The starting design is a nanobody (VHH) modelled against an anti-sigma factor antagonist from an Armatimonadota bacterium. Its CDR1 and CDR2 lie against a largely helical face, while CDR3 reaches across to the neighboring loops. The structures here are computed, and every verdict comes from a prediction of the interface, with no affinity ever measured.

Target sequence: MNLRVEVDRDMPSPEMVIVRVEGEVDVYTSPRLKQEIVEQLNDGKTRIIVDLNSVEYLDSTALGVLIGGLKRARERGGDLQLICNNARILRIFEITGLTRIFQIHRSREEALAAPR

Starting nanobody: EVQLVESGGGVVQPGGSLRLSCAASGSSRRFDFMAWYRQAPGKQRELVALIVGSRTIYSADSVKGRFTISRVNAKDTVYLQMNSLRPEDTALYYCYMFENTRKSLVDYWGQGTLVTVSS

Predicted complex (target, then binder):
């Protein structure tokens, strides 16, 4: 299945964006996600929220894209946060210890309500 | 069935170094997620370092700059180089490998190798 990436700019503040990801993120599809994250940072977004709730598979290349995006966002004084309520995908972040590095919200509503 | 075999633990003085190693046996599988965890007496198990593919993804703040995770690309073998060891690094160190494919989501733990840092 192909990857679909949607950008939602209807946010409470102009520096925020939600990037919704659907399908599988692997070595073949992760460049599309990387490109979108870089484009949002170049467009002045400093709080990027990547919504993984419709992601069915996420491999090591995909993790590298997310970590790289986080580093790029933080270099600009911002952050990259996640939305994920999928137990399988969350397990990957738990075993890798990335739950300590990423702020992970369970829903879009939770992410928009958070102070940062 | 895959078994993870750790080695390299022991007793060392503060400021010393140890190199832990871990190999997956009983399988020809290739692991992309490899990590070291540790558990000190009376504490919860914590992630120390993680390597994914050939890249170090994470190192705990308490060990940053002192511990380095690495692997041999052609083998399911992971290392933890521990330098400038401190008494608070005393713990049972566990090797962890995780297979994440479309067909398989399975993790493996080693038995642990004890590191004691004391004068």
């Amino acid at each position: 299945m192909n990857l679909r990436v949607e950008v939602d700019r209807d946010m409470p503040s102009p520096e925020m964006v939600i990037v919704r990801v659907e399908g599988e993120v692997d070595v073949y599809t992760s460049p599309r996600l990387k490109q979108e994250i870089v484009e949002q940072l170049n467009d002045g977004k400093t709080r990027i929220i990547v919504d993984l709730n419709s992601v069915e598979y996420l491999d090591s290349t995909a993790l590298g894209v997310l970590i790289g995006g986080l580093k790029r966002a933080r270099e600009r004084g911002g952050d990259l946060q996640l939305i994920c309520n999928n137990a399988r995908i969350l397990r990957i972040f738990e075993i890798t210890g990335l739950t300590r590095i990423f702020q992970i919200h369970r829903s879009r509503e939770e992410a928009l309500a958070a102070p940062r | 069935e895959v078994q993870l075999v750790e080695s390299g633990g022991g007793v060392v003085q503060p400021g010393g170094s140890l190199r832990l190693s871990c190999a997956a046996s009983g399988s020809s599988r290739r692991f992309d997620f490899m990590a070291w965890y540790r558990q000190a007496p009376g504490k919860q198990r914590e992630l120390v370092a993680l390597i994914v593919g050939s890249r170090t993804i994470y190192s705990a703040d308490s060990v940053k700059g002192r511990f380095t995770i690495s692997r041999v690309n052609a083998k399911d073998t992971v290392y933890l180089q521990m330098n400038s060891l401190r008494p608070e690094d005393t713990a049972l160190y566990y090797c962890y490998m995780f297979e994440n494919t479309r067909k398989s989501l399975v993790d493996y733990w080693g038995q642990g190798t004890l590191v004691t840092v004391s004068s």

Numbering runs sequentially along each chain, with no antibody scheme. The binder's Phe33, Tyr96 and Phe98 cover a hydrophobic patch made of the target's Leu63, Ile92, Ile95 and Thr96. Binder Asn100 hydrogen-bonds to the backbone of target Tyr57 and Leu58, and binder Arg102 forms salt bridges with target Glu24 and Asp26. Mutations are always in the binder, and each mutant is compared with the template, meaning the best design so far.

Incorporating threonine in place of Tyr96, at the base of CDR3, is predicted to boost affinity. The tyrosine rests on target Ile95, whereas threonine makes no lasting contact. Elsewhere, binder Tyr37 gains a hydrogen bond to the target's Gly97 backbone and binder Leu50 meets target Leu98, though binder Ile57 leaves target Ile67. Removing the ring may let the surfaces settle together. This mutant becomes the template.

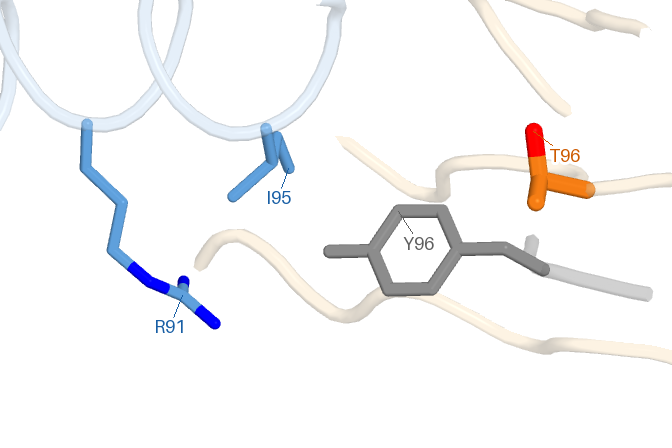
Threonine in place of Tyr96 near target Arg91 and Ile95, with the old side chain gray, the new one orange and target residues blue. Throughout, dashed lines are the polar contacts of just the one model drawn; the discussion ignores those that don't recur across predictions.

With serine in place of Asp32 (CDR1) and isoleucine in place of Thr56 (CDR2), predicted affinity falls. Serine only grazes target Ser60, which the aspartate sits against, and isoleucine loses the threonine's contacts with target Gly64 and Ile67. Either loss could be responsible.

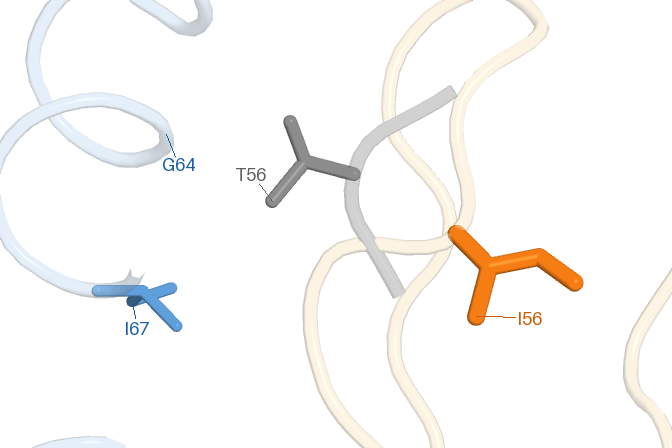
Isoleucine in place of Thr56, with target Gly64 and Ile67.

With tryptophan in place of Phe33 (CDR1) and serine in place of Arg102 (CDR3), modelled affinity probably sinks far below the template's. No reliable binding arrangement emerges. Phe33 fits among target Asp59, Ser60, Leu63 and Ile92, where a larger ring may not, and serine cannot replace the arginine's salt bridges.

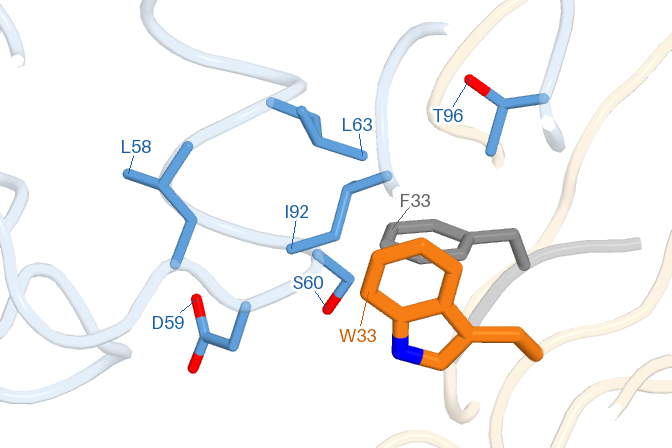
Tryptophan in place of Phe33, with target Leu58, Asp59, Ser60, Leu63, Ile92 and Thr96.

Tyrosine in place of Asn100 plus aspartate in place of Thr101, both in CDR3, is expected to weaken binding severely. The original pair hydrogen-bonds to target Tyr57, Leu58 and Arg88, and the mutant cannot be placed with any certainty. Added bulk or added charge could disrupt this turn.

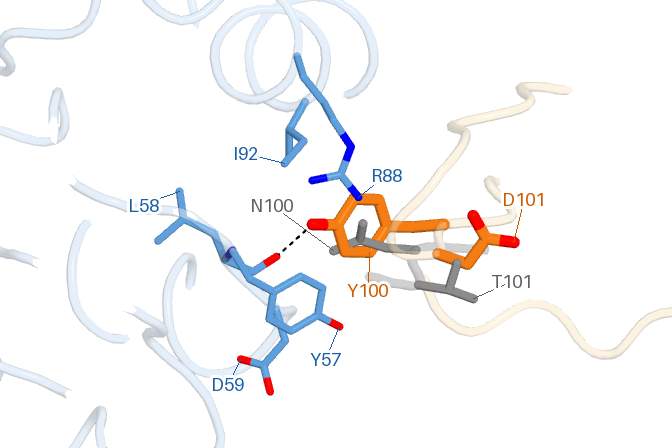
Tyrosine in place of Asn100 and aspartate in place of Thr101, with target Tyr57, Leu58, Asp59, Arg88 and Ile92.

Honestly, arginine in place of both Ser104 and Leu105 in CDR3 looks like a big step backward in the model. Its docking is unresolved. Ser104 just brushes target Arg88, while Leu105 lies on target Arg91, Ile92 and Ile95. The mutations plausibly crowd positive charges together and sacrifice a hydrophobic contact.

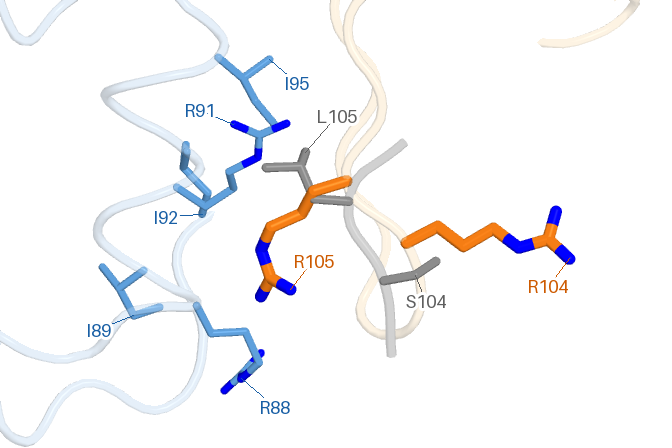
Arginine in place of Ser104 and Leu105, with target Arg88, Ile89, Arg91, Ile92 and Ile95.

Putting aspartate in place of Ser28 in CDR1 is not predicted to alter affinity. Neither residue engages the target, and losing the contact between binder Val52 and target Leu63 seems to cost little. The template keeps its serine.

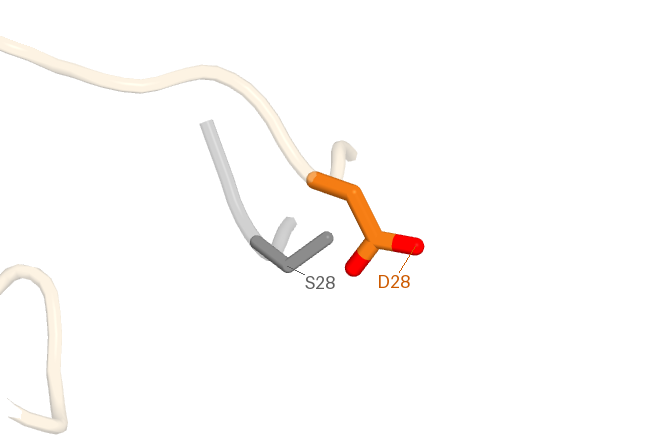
Aspartate in place of Ser28, with no target residue close enough to draw.

For the mutant with aspartate in place of Arg102, computed affinity falls steeply. The arginine lies against target Tyr57 and pairs with target Glu24 and Asp26, while the mutant finds no convincing position. Since this mutation comes alone, it shows that position 102 matters, most likely because an acid here faces two other acids.

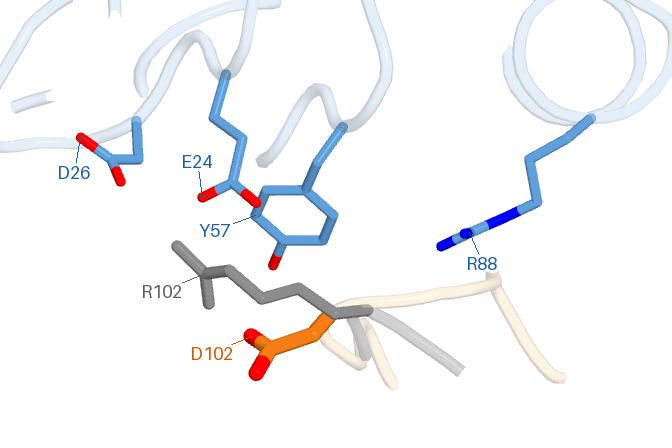
Aspartate in place of Arg102, laid onto the template's pose, with target Glu24, Asp26, Tyr57 and Arg88.

With phenylalanine in place of Tyr58 (CDR2) and arginine in place of Asn100, predicted affinity probably ends up far below the template's. The complex is too uncertain to read. Phenylalanine keeps the ring that meets target Ile101, so the likelier culprit is the long, charged arginine near target Arg88, though the pair cannot prove it.

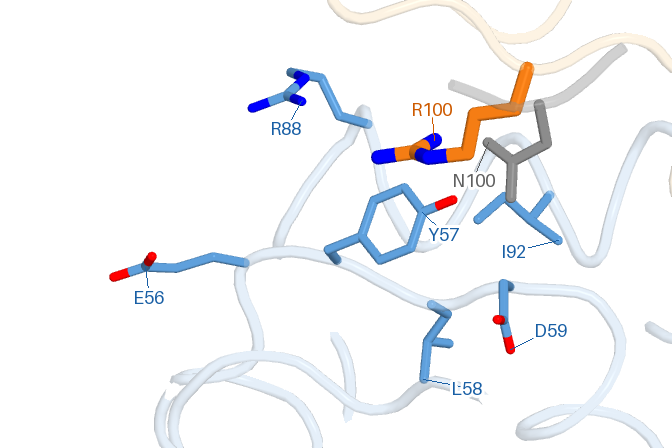
Arginine in place of Asn100, with target Glu56, Tyr57, Leu58, Asp59, Arg88 and Ile92.

Isoleucine in place of Leu50 (CDR2) together with lysine in place of Thr101 is expected to weaken binding. Isoleucine holds target Leu98 but loses target Thr96, and lysine preserves the backbone hydrogen bond to target Arg88. Binder Tyr37 loses its bond to target Gly97 and binder Phe33 sheds some packing, which suggests a poorer fit despite small gains elsewhere.

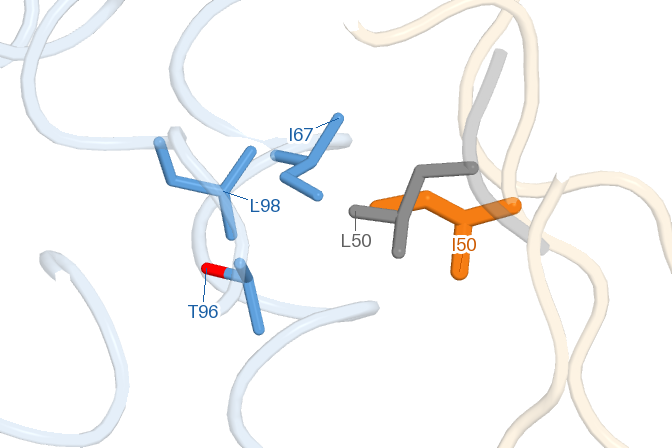
Isoleucine in place of Leu50, with target Ile67, Thr96 and Leu98.

Leucine in place of Tyr58 looks like a wash in the prediction. It trades target Ile101 for target Ile67 and Leu98, and binder Tyr37 loses its hydrogen bond. Another sizable hydrophobic residue apparently serves here, but the template retains tyrosine.

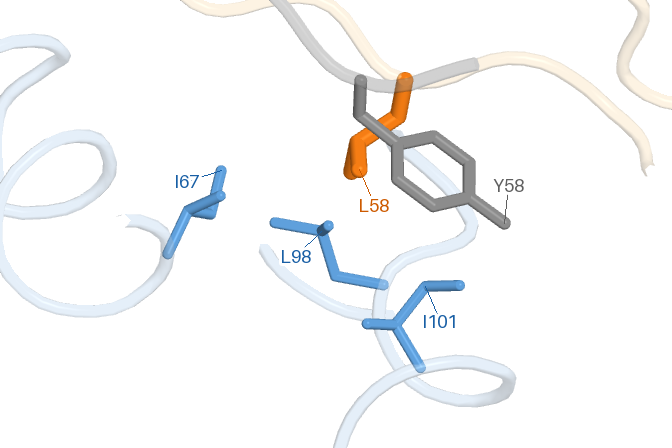
Leucine in place of Tyr58, with target Ile67, Leu98 and Ile101.

Incorporating serine in place of Arg102 and aspartate in place of Leu105 is predicted to reduce affinity sharply. No trustworthy complex results. CDR3 gives up both the side chain that pairs with the target's acids and the one that covers target Ile92 and Ile95, so blame cannot be divided.

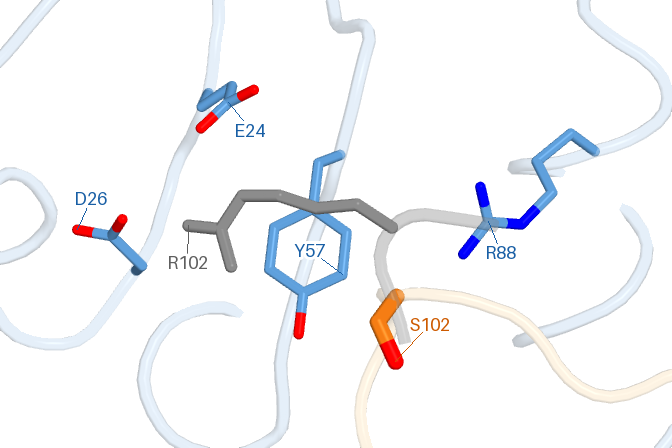
Serine in place of Arg102, laid onto the template's pose, with target Glu24, Asp26, Tyr57 and Arg88.

With tryptophan in place of Phe33 and serine in place of Leu105, modelled affinity drops a long way. Again the binder has no dependable placement. Both original residues touch target Ile92, so enlarging one while shrinking the other may spoil the same hydrophobic cluster.

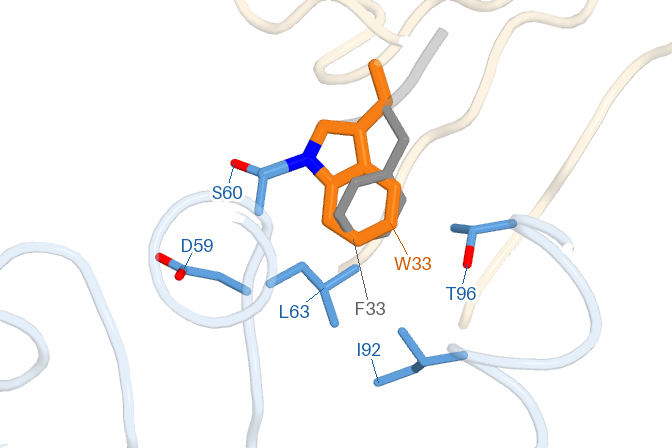
Tryptophan in place of Phe33, with target Asp59, Ser60, Leu63, Ile92 and Thr96.

With glutamine in place of Val106 in CDR3, computed affinity probably stays level with the template's. Neither side chain holds a contact with the target, which would explain the indifference. Valine stays.

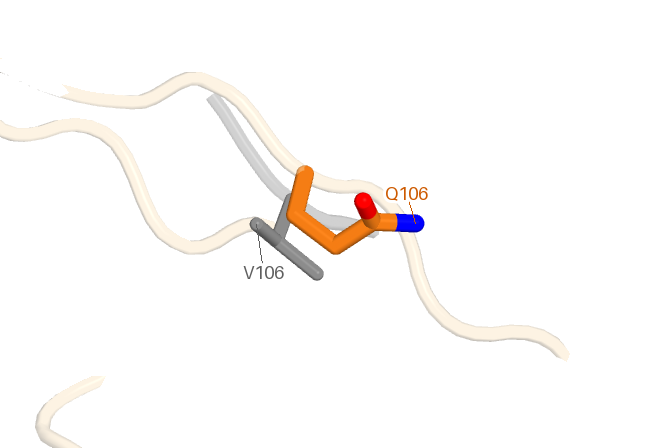
Glutamine in place of Val106, with no target residue close enough to draw.

Threonine in place of Ile57 in CDR2 is expected to improve binding greatly. The isoleucine has no stable partner in the template, whereas Thr57 makes a backbone hydrogen bond to target Lys71. The framework joins in, with binder Arg45 making a backbone hydrogen bond to target Arg100 and binder Leu47 meeting target Ile101. Binder Phe33 moves from target Asp59, Ser60 and Ile92 toward Leu98. The benefit therefore seems to come from reseating the binder more than from the new hydroxyl itself. This is the new template.

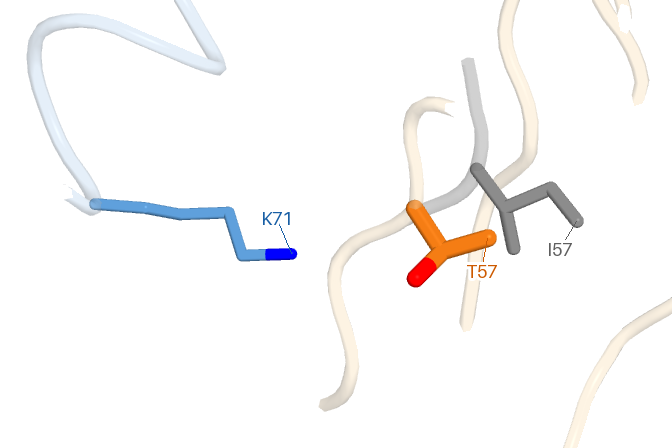
Threonine in place of Ile57, with target Lys71.

Valine in place of Leu50 looks like a major step backward in the model. Leucine only skims target Ile67, Leu98 and Ile101, and valine skims target Thr96 instead. However, binder Leu47 loses target Ile101, and binder Tyr37 loses a hydrogen bond to the target's Thr96 backbone. Leucine may support its neighbors in a way that beta-branched residues cannot, which would also fit the earlier isoleucine mutant.

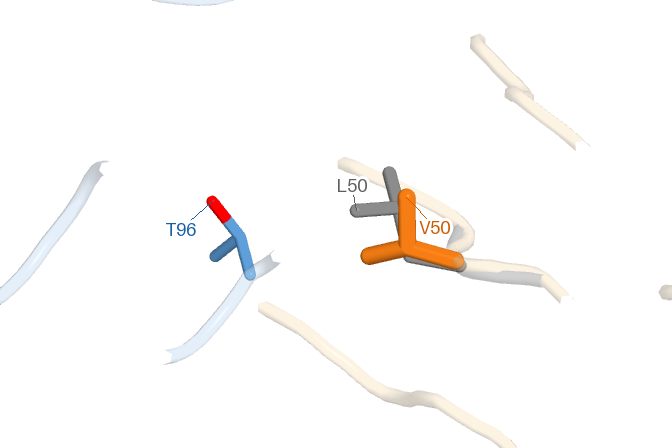
Valine in place of Leu50, with the old binder laid onto the new pose and target Thr96 shown.

Incorporating phenylalanine in place of Thr101 is predicted to reduce affinity. Threonine hardly reaches target Tyr57, while the ring contacts target Asp59, Ser60, Leu63, Ile92 and Thr96. But binder Arg102 loses its salt bridge to target Asp26, binder Asn100 its bond to target Leu58, and binder Phe33 its contact with target Leu98. The extra packing seems to displace more valuable interactions.

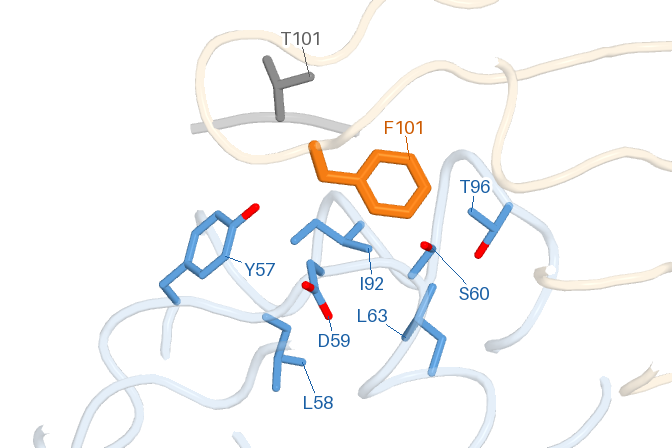
Phenylalanine in place of Thr101, with target Tyr57, Leu58, Asp59, Ser60, Leu63, Ile92 and Thr96.

With aspartate in place of Arg55 (CDR2) and isoleucine in place of Asn100, predicted affinity rises. Position 55 stays clear of the target. Isoleucine exchanges the hydrogen bond to target Leu58 for packing against target Asp59. Binder Asp32 gains a hydrogen bond to target Ser60, binder Leu50 reaches target Ile67, and binder Arg102 adds a backbone bond to target Tyr57. A compact hydrophobic residue may fit where tyrosine and arginine perhaps do not, but neither mutation is tested alone. Both enter the template.

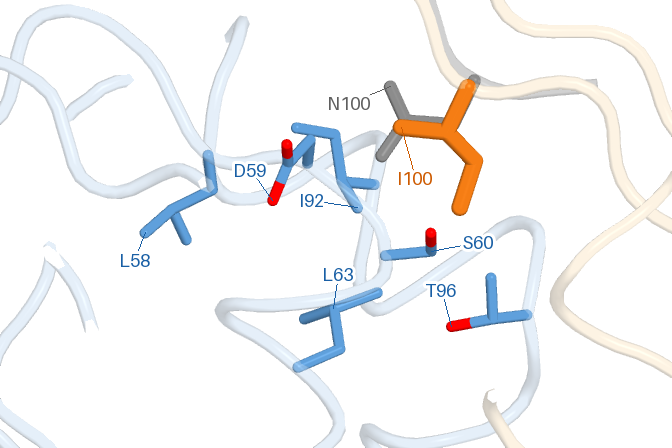
Isoleucine in place of Asn100, with target Leu58, Asp59, Ser60, Leu63, Ile92 and Thr96.

With threonine in place of Tyr58, modelled affinity probably sinks far below the template's. Threonine touches target Ile67 but loses target Ile101, and new contacts from binder Tyr37 and Leu50 do not compensate. Leucine is tolerated on an earlier template without touching Ile101, so the problem is more likely too little hydrophobic bulk than that one contact.

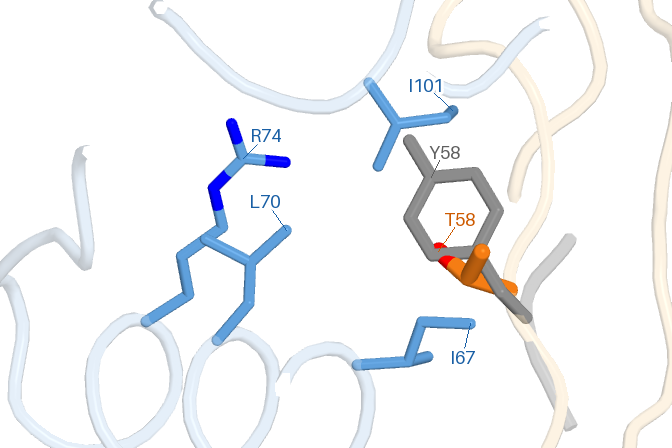
Threonine in place of Tyr58, with target Ile67, Leu70, Arg74 and Ile101.

Serine in place of Thr101 is expected to leave binding as is. Both make only glancing contact with target Tyr57, and binder Ile100 picks up target Ser60 without evident benefit. Either small residue seems adequate, and threonine stays.

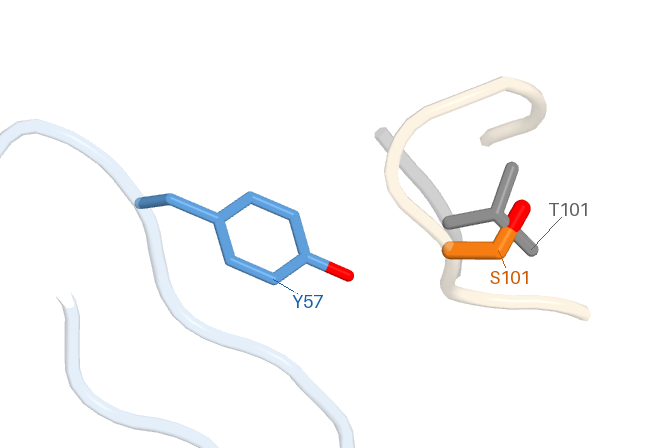
Serine in place of Thr101, with target Tyr57.

The best design overall carries aspartate in place of Arg55, threonine in place of Ile57 and Tyr96, and isoleucine in place of Asn100. It is predicted to bind far better than the start, with a confidently modelled interface.

Final nanobody: EVQLVESGGGVVQPGGSLRLSCAASGSSRRFDFMAWYRQAPGKQRELVALIVGSDTTYSADSVKGRFTISRVNAKDTVYLQMNSLRPEDTALYYCTMFEITRKSLVDYWGQGTLVTVSS

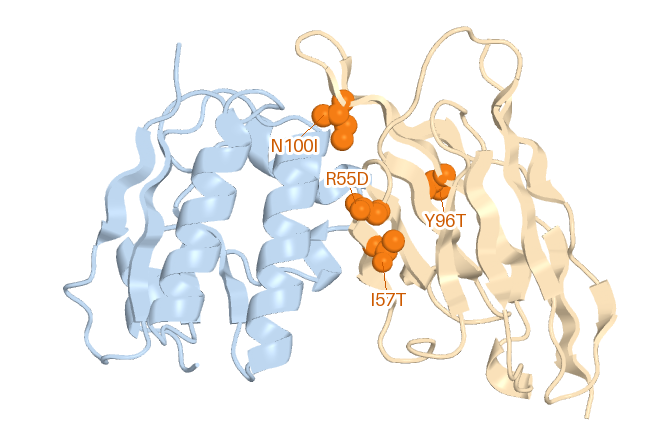
The whole final complex, with the target pale blue, the binder pale orange and side chains that differ from the start as orange spheres.

The predictions favor a binder that covers this target's hydrophobic helical face while keeping a positive charge at its acidic edge. Binder Arg102 supplies that charge, pairing with target Glu24 and Asp26 and lying on target Tyr57. Binder Phe33, Phe98 and Leu105 cover the patch around target Leu63, Ile92, Ile95, Thr96 and Leu98, although the mutations at 33 and 105 are only tested in pairs. Toward target Ile67 and Ile101, the models prefer leucine at binder position 50 and a large hydrophobic residue at 58, helped by framework Leu47. Binder Asp32 and Tyr37 add hydrogen bonds to target Ser60 and Thr96.

Around these anchors, the predictions favor modest side chains: threonine at binder positions 56, 57 and 96, threonine or serine at 101, and isoleucine at 100 (seen only alongside Asp55). Binder positions 28 and 106 appear tolerant. The mutations to avoid, on this computed evidence, are an acid at 102, valine at 50, threonine at 58 and a bulky ring at 101, and probably polar replacements for Leu105 as well.